Redesigning a minibinder against a bacterial mobilisation domain protein

The target is a bacterial mobilisation domain-containing protein from Hyphomicrobiales.

Target sequence: MAGKRKDIVFHVRMSADEKAEFEQLADQFGLSIAEAIRRAVRAAMGYGPVLTDRDRNRFDAIYQELNSIGVNVNQAVRAMNTGRVPDDAEIRSMLVSLSNSLTALGELYVMQAAKARTRAKRVMADG

Starting binder sequence: MPRLPDSTVDALRIIRRLRALIDALIALYAKRRSRSGGGGDDDFDLLDEARSISRQLERLERELEELE

Structure prediction before any mutation:
């Protein structure tokens, strides 16, 4: 299996009541204690479902635009390799569109990181 | 399941491809500018803009790799 190794151990002191509560939770879902703890930590860290349908659509739209710009840049490179010079206004428009799309992509990643932090705080508070 | 959605892997692939294409465009414009004596009225602006985008792509690539 090419996944990440689980070879780090944390030691946590807890009350007998806390331990019993975790054991009951793990039993309810058919999980080992270790797996129940790992899932709780992942949920608190925001590793659960990452994207809403709206967020996925926004990423997909930007990826489609970036791919389209890439096709156009490739066509410009090929034209120049055969001695043709693309129109400067067309190249500038491609560069502006590319810059805007890259900025939008970066902003989406920052927003997703903030959502993950908010989810992690909520899980910790509910516990 | 990766920490980020599958679109992050797609983003890295797209960004790397775009960086290679923009760098190729830069090289071609720099070659043309050199042959024509560097006197093109608008060529200096396009080259500078393309170089700025190449740096933006490089920064974004590094940021996405850290999330991977």
């Amino acid at each position: 299996m090419a996944g990440k190794r689980k070879d780090i151990v944390f030691h946590v002191r807890m009350s007998a009541d806390e331990k019993a509560e975790f054991e009951q939770l793990a039993d309810q879902f058919g999980l080992s204690i270790a797996e129940a703890i790992r899932r709780a930590v992942r949920a608190a860290m925001g590793y659960g479902p990452v994207l809403t349908d709206r967020d996925r659509n926004r990423f997909d739209a930007i990826y489609q635009e970036l791919n389209s710009i890439g096709v156009n840049v490739n066509q410009a490179v090929r034209a120049m390799n055969t001695g043709r010079v693309p129109d400067d206004a067309e190249i500038r428009s491609m560069l502006v569109s590319l810059s805007n799309s890259l900025t939008a992509l970066g902003e989406l990643y920052v927003m997703q990181a903030a959502k993950a932090r908010t989810r992690a705080k909520r899980v910790m508070a509910d516990g | 399941m990766p920490r980020l959605p599958d679109s992050t892997v797609d983003a890295l692939r797209i960004i790397r491809r775009l960086r290679a294409l923009i760098d190729a465009l830069i090289a071609l414009y720099a070659k043309r500018r050199s042959r024509s004596g560097g006197g093109g009225d608008d060529d200096f602006d396009l080259l500078d803009e393309a170089r700025s985008i190449s740096r933006q792509l490089e920064r974004l690539e590094r940021e996405l790799e850290e999330l991977e």

All structures and effects on binding described here are computed predictions, with no laboratory measurement behind them.

The binder's Leu28, in its first helix, rests against the target's Val77, Met80 and Asn81. How would you describe the impact on binding of swapping leucine 28 to alanine? Negligible, the prediction suggests. Alanine reaches only Met80, so the other contacts seem dispensable. The starting design remains the baseline, the best design so far, on which each trial is built.

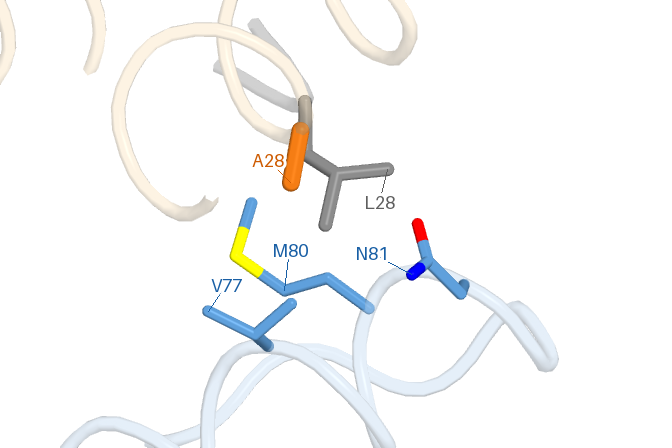
Leucine 28 to alanine, with the old side chain gray, the new one orange and the target's Val77, Met80 and Asn81 blue. In every panel, a dashed line is a polar contact in that particular model; only those that persist from model to model count as bonds in the text.

In the binder's second helix, Leu46 contacts the target's Asp88, Ile91 and Arg92. Is this binder improved by swapping leucine 46 to isoleucine? It appears so in the model, and the swap enters the baseline. Isoleucine keeps Asp88 and Ile91 but eases off Arg92, while the binder's Tyr29 gains a hydrogen bond to Asp88. The altered shape may let neighboring residues settle better.

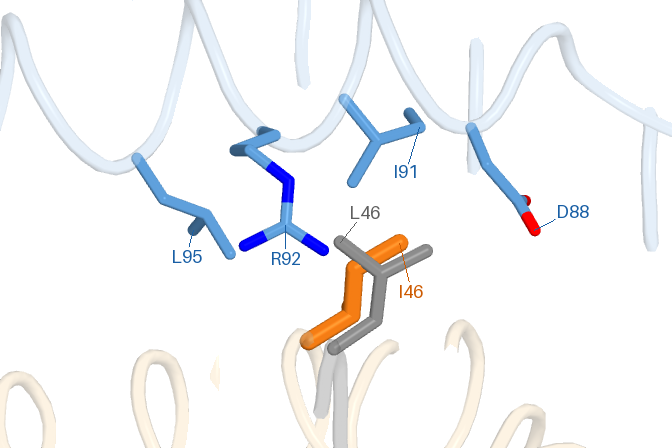
Leucine 46 to isoleucine, beside the target's Asp88, Ile91, Arg92 and Leu95.

The binder's Glu49 now only grazes the target's Arg92 and Leu95. Is the glutamate 49 to glutamine variant a stronger or weaker binder than the baseline? Neither; it is predicted to be about on par. Glutamine grazes the same residues, suggesting that the negative charge contributes little here.

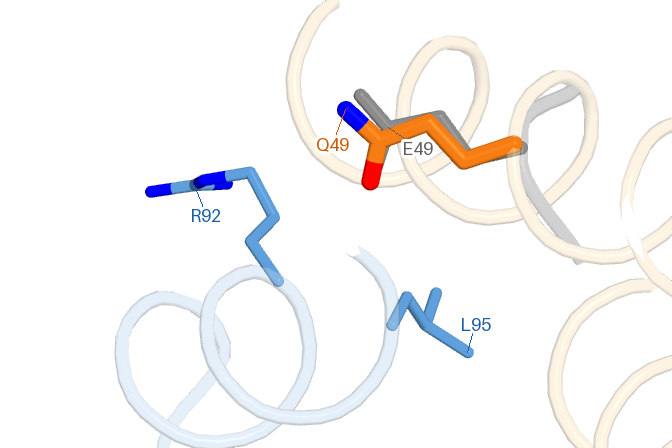
Glutamate 49 to glutamine, near the target's Arg92 and Leu95.

Tyr29, in the binder's first helix, lies against the target's Met80 and hydrogen bonds to Asp88. Were the binder to carry tyrosine 29 to asparagine, how would it fare? Far worse than the baseline, by prediction. Asparagine scarcely reaches Met80, the hydrogen bond disappears, and the binder shifts on the target. A short polar side chain probably cannot replace the ring's reach and packing surface.

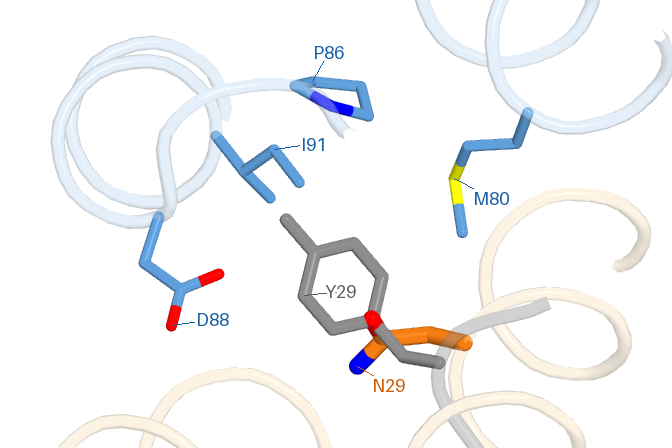
Tyrosine 29 to asparagine, with the target's Met80, Pro86, Asp88 and Ile91.

Midway along the binder's second helix, Ile53 meets the target's Leu95, Leu98 and Ser99. What impact would you expect from isoleucine 53 to tyrosine? A strongly negative one is predicted. Tyrosine keeps Leu95 and hydrogen bonds to Ser99, but loses Leu98, and the binder changes position. The ring is probably too bulky for this space between helices.

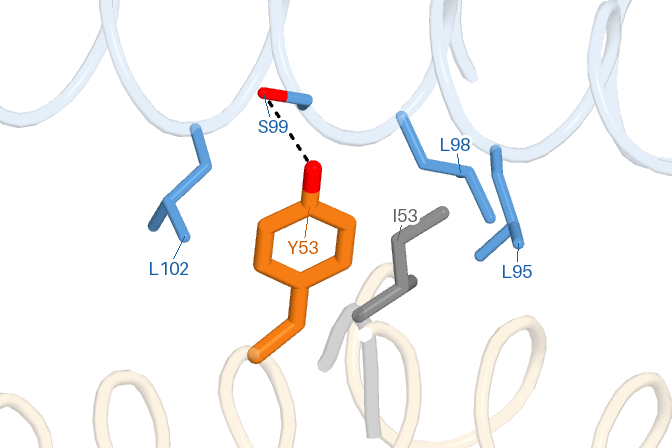
Isoleucine 53 to tyrosine, among the target's Leu95, Leu98, Ser99 and Leu102.

The binder's Ile46 sits against the target's Asp88 and Ile91. Does swapping isoleucine 46 to proline improve the design? Apparently not; predicted binding hardly changes. Proline just brushes the target's Ile91 and Leu95, and the binder's Tyr29 and Arg32 lose their polar links to Asp88. New packing elsewhere, on the target's Val73 and Val85, may compensate. The Tyr29 hydrogen bond therefore does not look essential.

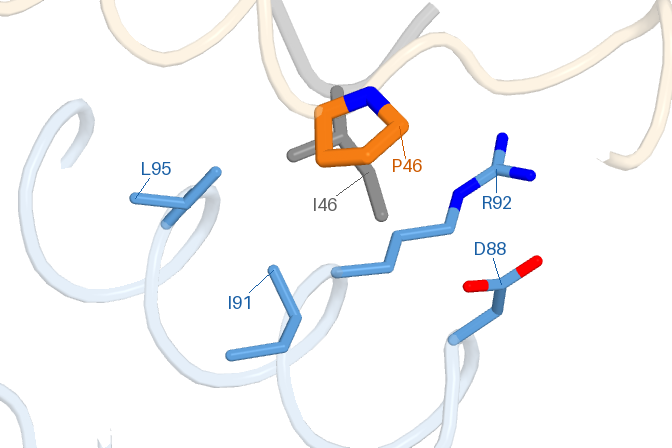
Isoleucine 46 to proline, beside the target's Asp88, Ile91, Arg92 and Leu95.

Early in the binder's first helix, Ser7 touches the target's Tyr63, while the binder's Val9 and Glu63 have no steady partner. Is a variant combining serine 7 to isoleucine, valine 9 to arginine and glutamate 63 to arginine stronger or weaker than the baseline? Stronger, the model predicts, and all three swaps are carried forward.

Ile7 nestles against the target's Leu51, Phe59 and Tyr63, with a backbone hydrogen bond to Tyr63. The binder's Arg9 has no steady contact, and its Arg63 skims the target's Gly106 and Val110. The binder's Pro2 gains a backbone hydrogen bond with the target's Leu51 and contact with Arg56, and the binder's Thr8 hydrogen bonds to the target's Tyr109. Covering a hydrophobic patch with isoleucine is a plausible explanation, but none of these swaps is tested alone.

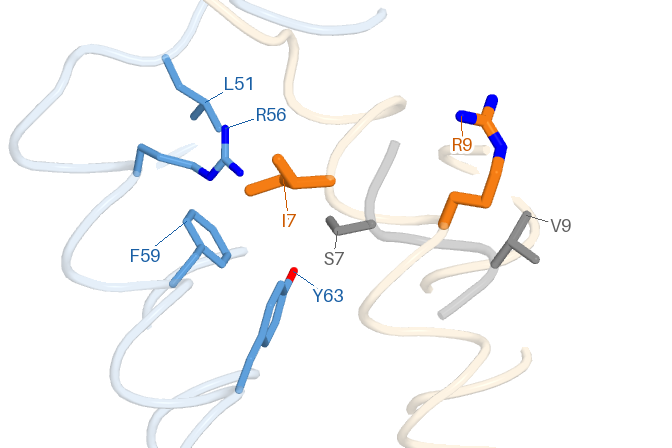
Serine 7 to isoleucine and valine 9 to arginine, with the target's Leu51, Arg56, Phe59 and Tyr63.

The binder's Asp10 leans on the target's Tyr63. How would the design fare with aspartate 10 to arginine? It is expected to match the new baseline, roughly. Arginine lightly touches the target's Phe59, Asp60 and Tyr63, and the backbone hydrogen bonds from the binder's Pro2 and Ile7 drop out. This position seems to accept either charge.

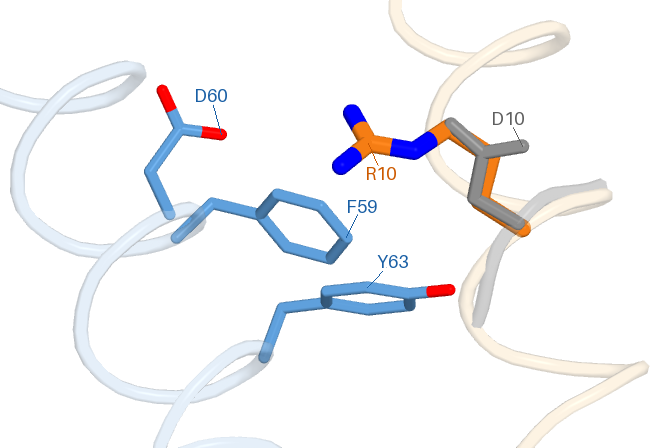
Aspartate 10 to arginine, near the target's Phe59, Asp60 and Tyr63.

Ala50, in the binder's second helix, only just reaches the target's Leu95. How would you describe the impact of alanine 50 to tyrosine on binding? Negative, according to the model. The new ring presses against the target's Ile91 and Leu95, but the binder's Tyr29 loses its hold on the target's Pro86, Asp88 and Ile91. The two tyrosines may be competing for room.

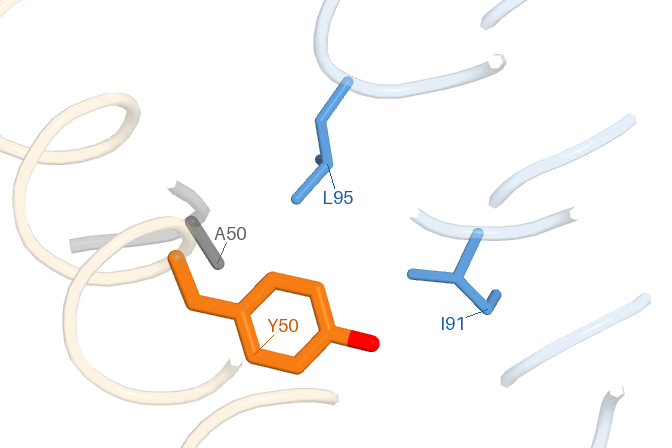
Alanine 50 to tyrosine, beside the target's Ile91 and Leu95.

The binder's Asp10 contacts the target's Tyr63, its Leu21 covers the target's Gly70 and Asn74, and its Asp42 grazes the target's Asp88 and Arg92. Is it improved by aspartate 10 to arginine, leucine 21 to glycine and aspartate 42 to serine together? It appears not; computed binding stays about level. Arg10 forms a salt bridge with the target's Asp60 and Ser42 hydrogen bonds to Asp88, while Gly21 makes only faint contact. Polar gains may offset lost packing, or each may matter little.

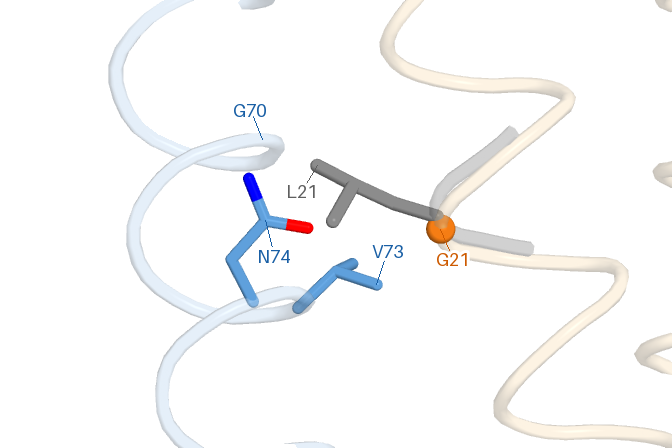
Leucine 21 to glycine, opposite the target's Gly70, Val73 and Asn74.

Asp45, in the binder's second helix, has no lasting contact with the target. Does aspartate 45 to glutamate make a stronger or weaker binder? Neither, in the prediction. The longer side chain forms a salt bridge with the target's Arg92, as does the binder's Glu49. Such pairs may gain little because water already solvates the separate charges well.

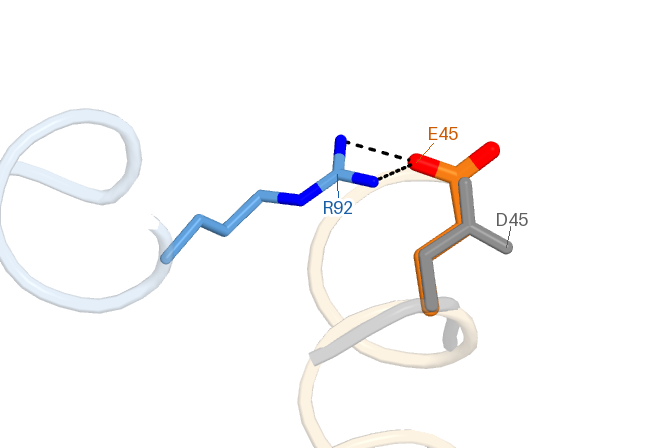
Aspartate 45 to glutamate, with the target's Arg92.

In the binder's opening loop, Pro2 bonds to the backbone of the target's Leu51 and touches Arg56. Its Leu28 meets the target's Val77, Met80 and Asn81, and its Arg63 skims the target's Gly106 and Val110. Were it to carry proline 2 to valine, leucine 28 to glutamine and arginine 63 to asparagine, how would it fare? About as well as the baseline, the model suggests. Val2 preserves proline's contacts, Gln28 keeps Met80 and hydrogen bonds to Asn81, and Asn63 has no steady partner. The backbone bond apparently does not need proline.

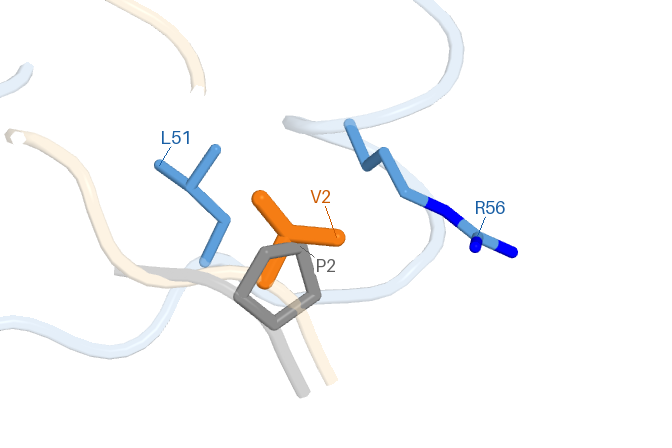
Proline 2 to valine, beside the target's Leu51 and Arg56.

The binder's Leu4 touches the target's Phe59, Tyr109 and Gln112, its Arg32 forms a salt bridge with the target's Asp88, and its Ile53 meets the target's Leu95, Leu98 and Ser99. What is the joint impact of leucine 4 to phenylalanine, arginine 32 to alanine and isoleucine 53 to valine? Negligible, as modelled. Phe4 keeps Tyr109 and Gln112, Ala32 gives up the salt bridge, and Val53 holds Leu95 and Leu98. Unlike tyrosine, valine probably fits the space at position 53.

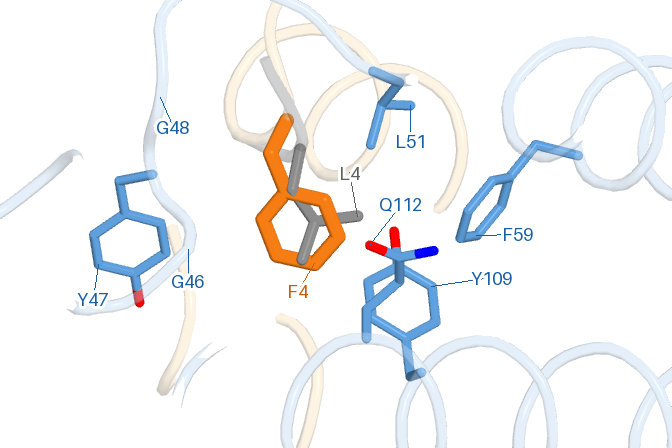
Leucine 4 to phenylalanine, with target residues including Leu51, Phe59, Tyr109 and Gln112.

Leu57, in the binder's second helix, rests on the target's Leu102. Is this binder improved by leucine 57 to histidine? It appears not; predicted binding worsens greatly. Histidine contacts both Leu98 and Leu102 on the target, while the binder's Leu18 loses Leu98. Burying a polar ring among leucines is probably costly, and may disturb their packing.

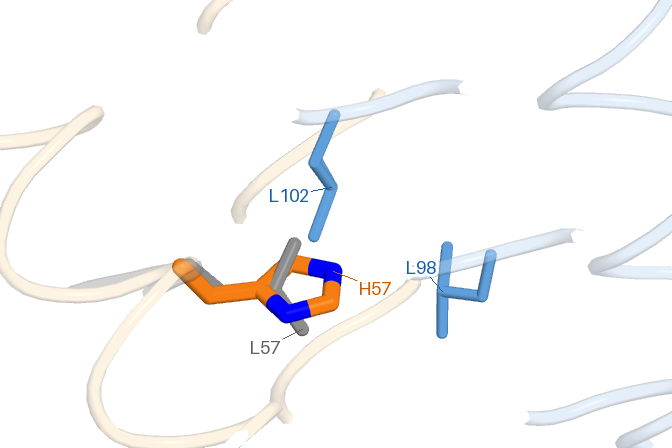
Leucine 57 to histidine, against the target's Leu98 and Leu102.

The binder's Pro5 brushes the target's Tyr47, while its Leu4 and Ile53 still occupy the target patches around Tyr109 and Leu98, respectively. Is a variant with leucine 4 to phenylalanine, proline 5 to glutamate and isoleucine 53 to valine stronger or weaker? Neither; it is computed to be close to the baseline. Phe4 meets the target's Pro49, Tyr109 and Gln112, Glu5 finds no steady partner, and Val53 again holds the target's Leu95 and Leu98. Staying hydrophobic at positions 4 and 53 likely preserves the fit.

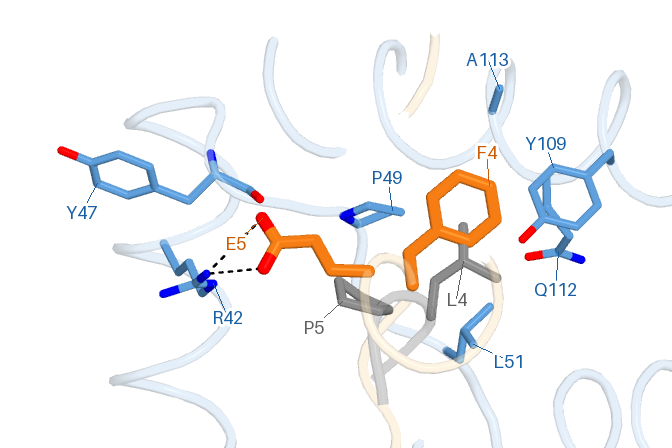
Leucine 4 to phenylalanine and proline 5 to glutamate, with target residues including Tyr47, Pro49, Tyr109 and Gln112.

The binder's Arg3 skims the target's loop from Gly48 to Leu51, its Leu18 spans the target's Leu66 and Leu98, and its Leu28 meets the target's Val77, Met80 and Asn81. How would it fare with arginine 3 to glutamine, leucine 18 to proline and leucine 28 to isoleucine? Far worse than the baseline, the model predicts. Gln3 still skims the loop, Pro18 loses Leu66, and Ile28 loses Asn81. Proline in the middle of the first helix is the likeliest cause, since it interrupts helical hydrogen bonding, but this trial does not isolate it.

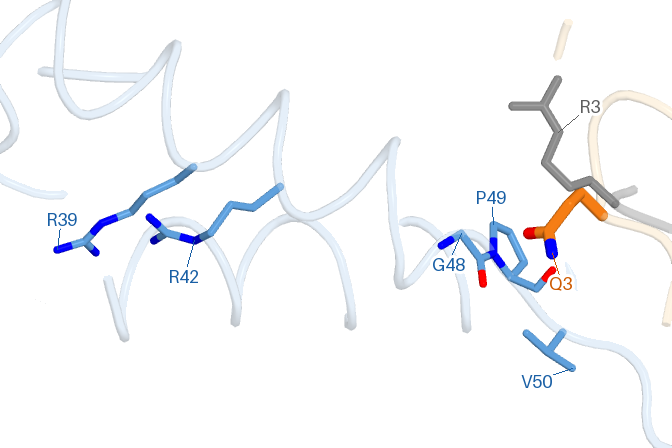
Arginine 3 to glutamine, near the target's Arg39, Arg42, Gly48, Pro49 and Val50.

The binder's Thr8 hydrogen bonds to the target's Tyr109, its Leu25 touches the target's Val77, and its Tyr29 engages the target's Met80, Pro86, Asp88 and Ile91. How would you describe the impact of threonine 8 to isoleucine, leucine 25 to phenylalanine and tyrosine 29 to leucine? Negative, by prediction. Phe25 spreads across the target's Ala76, Val77, Met80, Ile91 and Met94, but Ile8 loses the hydrogen bond and Leu29 keeps only Met80. Losing Tyr29 may outweigh the added packing, which fits the asparagine trial, although the three effects cannot be separated.

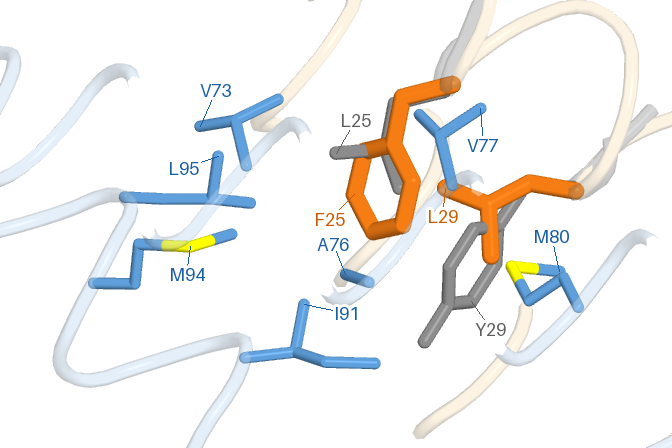
Leucine 25 to phenylalanine and tyrosine 29 to leucine, with target residues including Val77, Met80, Ile91 and Met94.

Arg33, late in the binder's first helix, makes no steady target contact. Is the design improved by arginine 33 to proline? It appears not; modelled binding is about the same. Proline also stays clear of the target, and is probably tolerated because the helix is ending anyway.

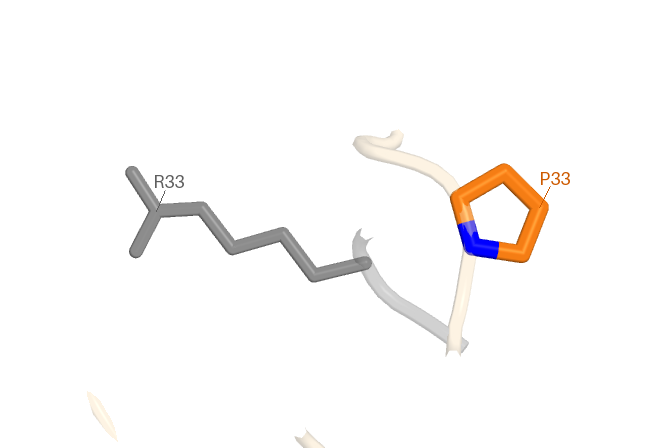
Arginine 33 to proline, with no target residue close enough to draw.

Ala24, in the binder's first helix, touches the target's Val77. Is the alanine 24 to arginine variant a stronger or weaker binder than the baseline? Neither; the prediction puts it about on par. Arginine keeps the Val77 contact, perhaps through its hydrocarbon stem while the charged tip stays in water.

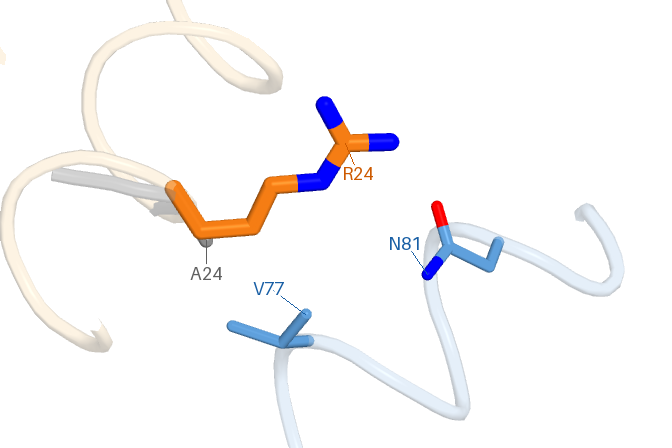
Alanine 24 to arginine, beside the target's Val77 and Asn81.

The best design overall carries leucine 46 to isoleucine, serine 7 to isoleucine, valine 9 to arginine and glutamate 63 to arginine. It is predicted to bind far better than the starting design, and its interface is modelled with confidence.

Final binder sequence: MPRLPDITRDALRIIRRLRALIDALIALYAKRRSRSGGGGDDDFDILDEARSISRQLERLERRLEELE

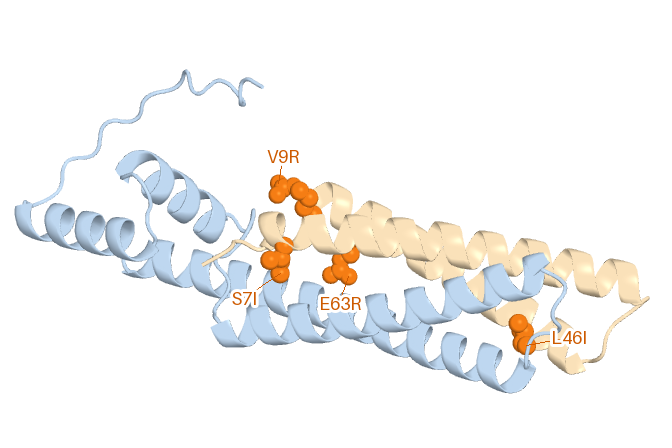
The whole final complex, with the target pale blue, the binder pale orange and the side chains that differ from the start as orange spheres.

The predictions favor a binder that lays well-fitted hydrophobic side chains along the target's helices. In the middle, the binder's Ile14, Leu18, Ile22, Ile53 and Leu57 cover the target's Leu66, Leu95, Leu98 and Leu102, with isoleucine or valine suiting position 53 and leucine suiting 57. At one end, the favored binder has tyrosine at 29, isoleucine rather than leucine at 46 and a small residue at 50, around the target's Met80, Asp88 and Ile91. At the other, it has isoleucine at 7 against the target's Leu51, Phe59 and Tyr63, a gain seen only alongside arginines at binder positions 9 and 63.

The predictions disfavor tyrosine at binder positions 50 and 53, histidine at 57, smaller replacements for Tyr29 and, probably, proline at 18. Positions 10, 24, 28, 33, 45 and 49 tolerate the swaps tried, and added salt bridges bring no clear predicted benefit.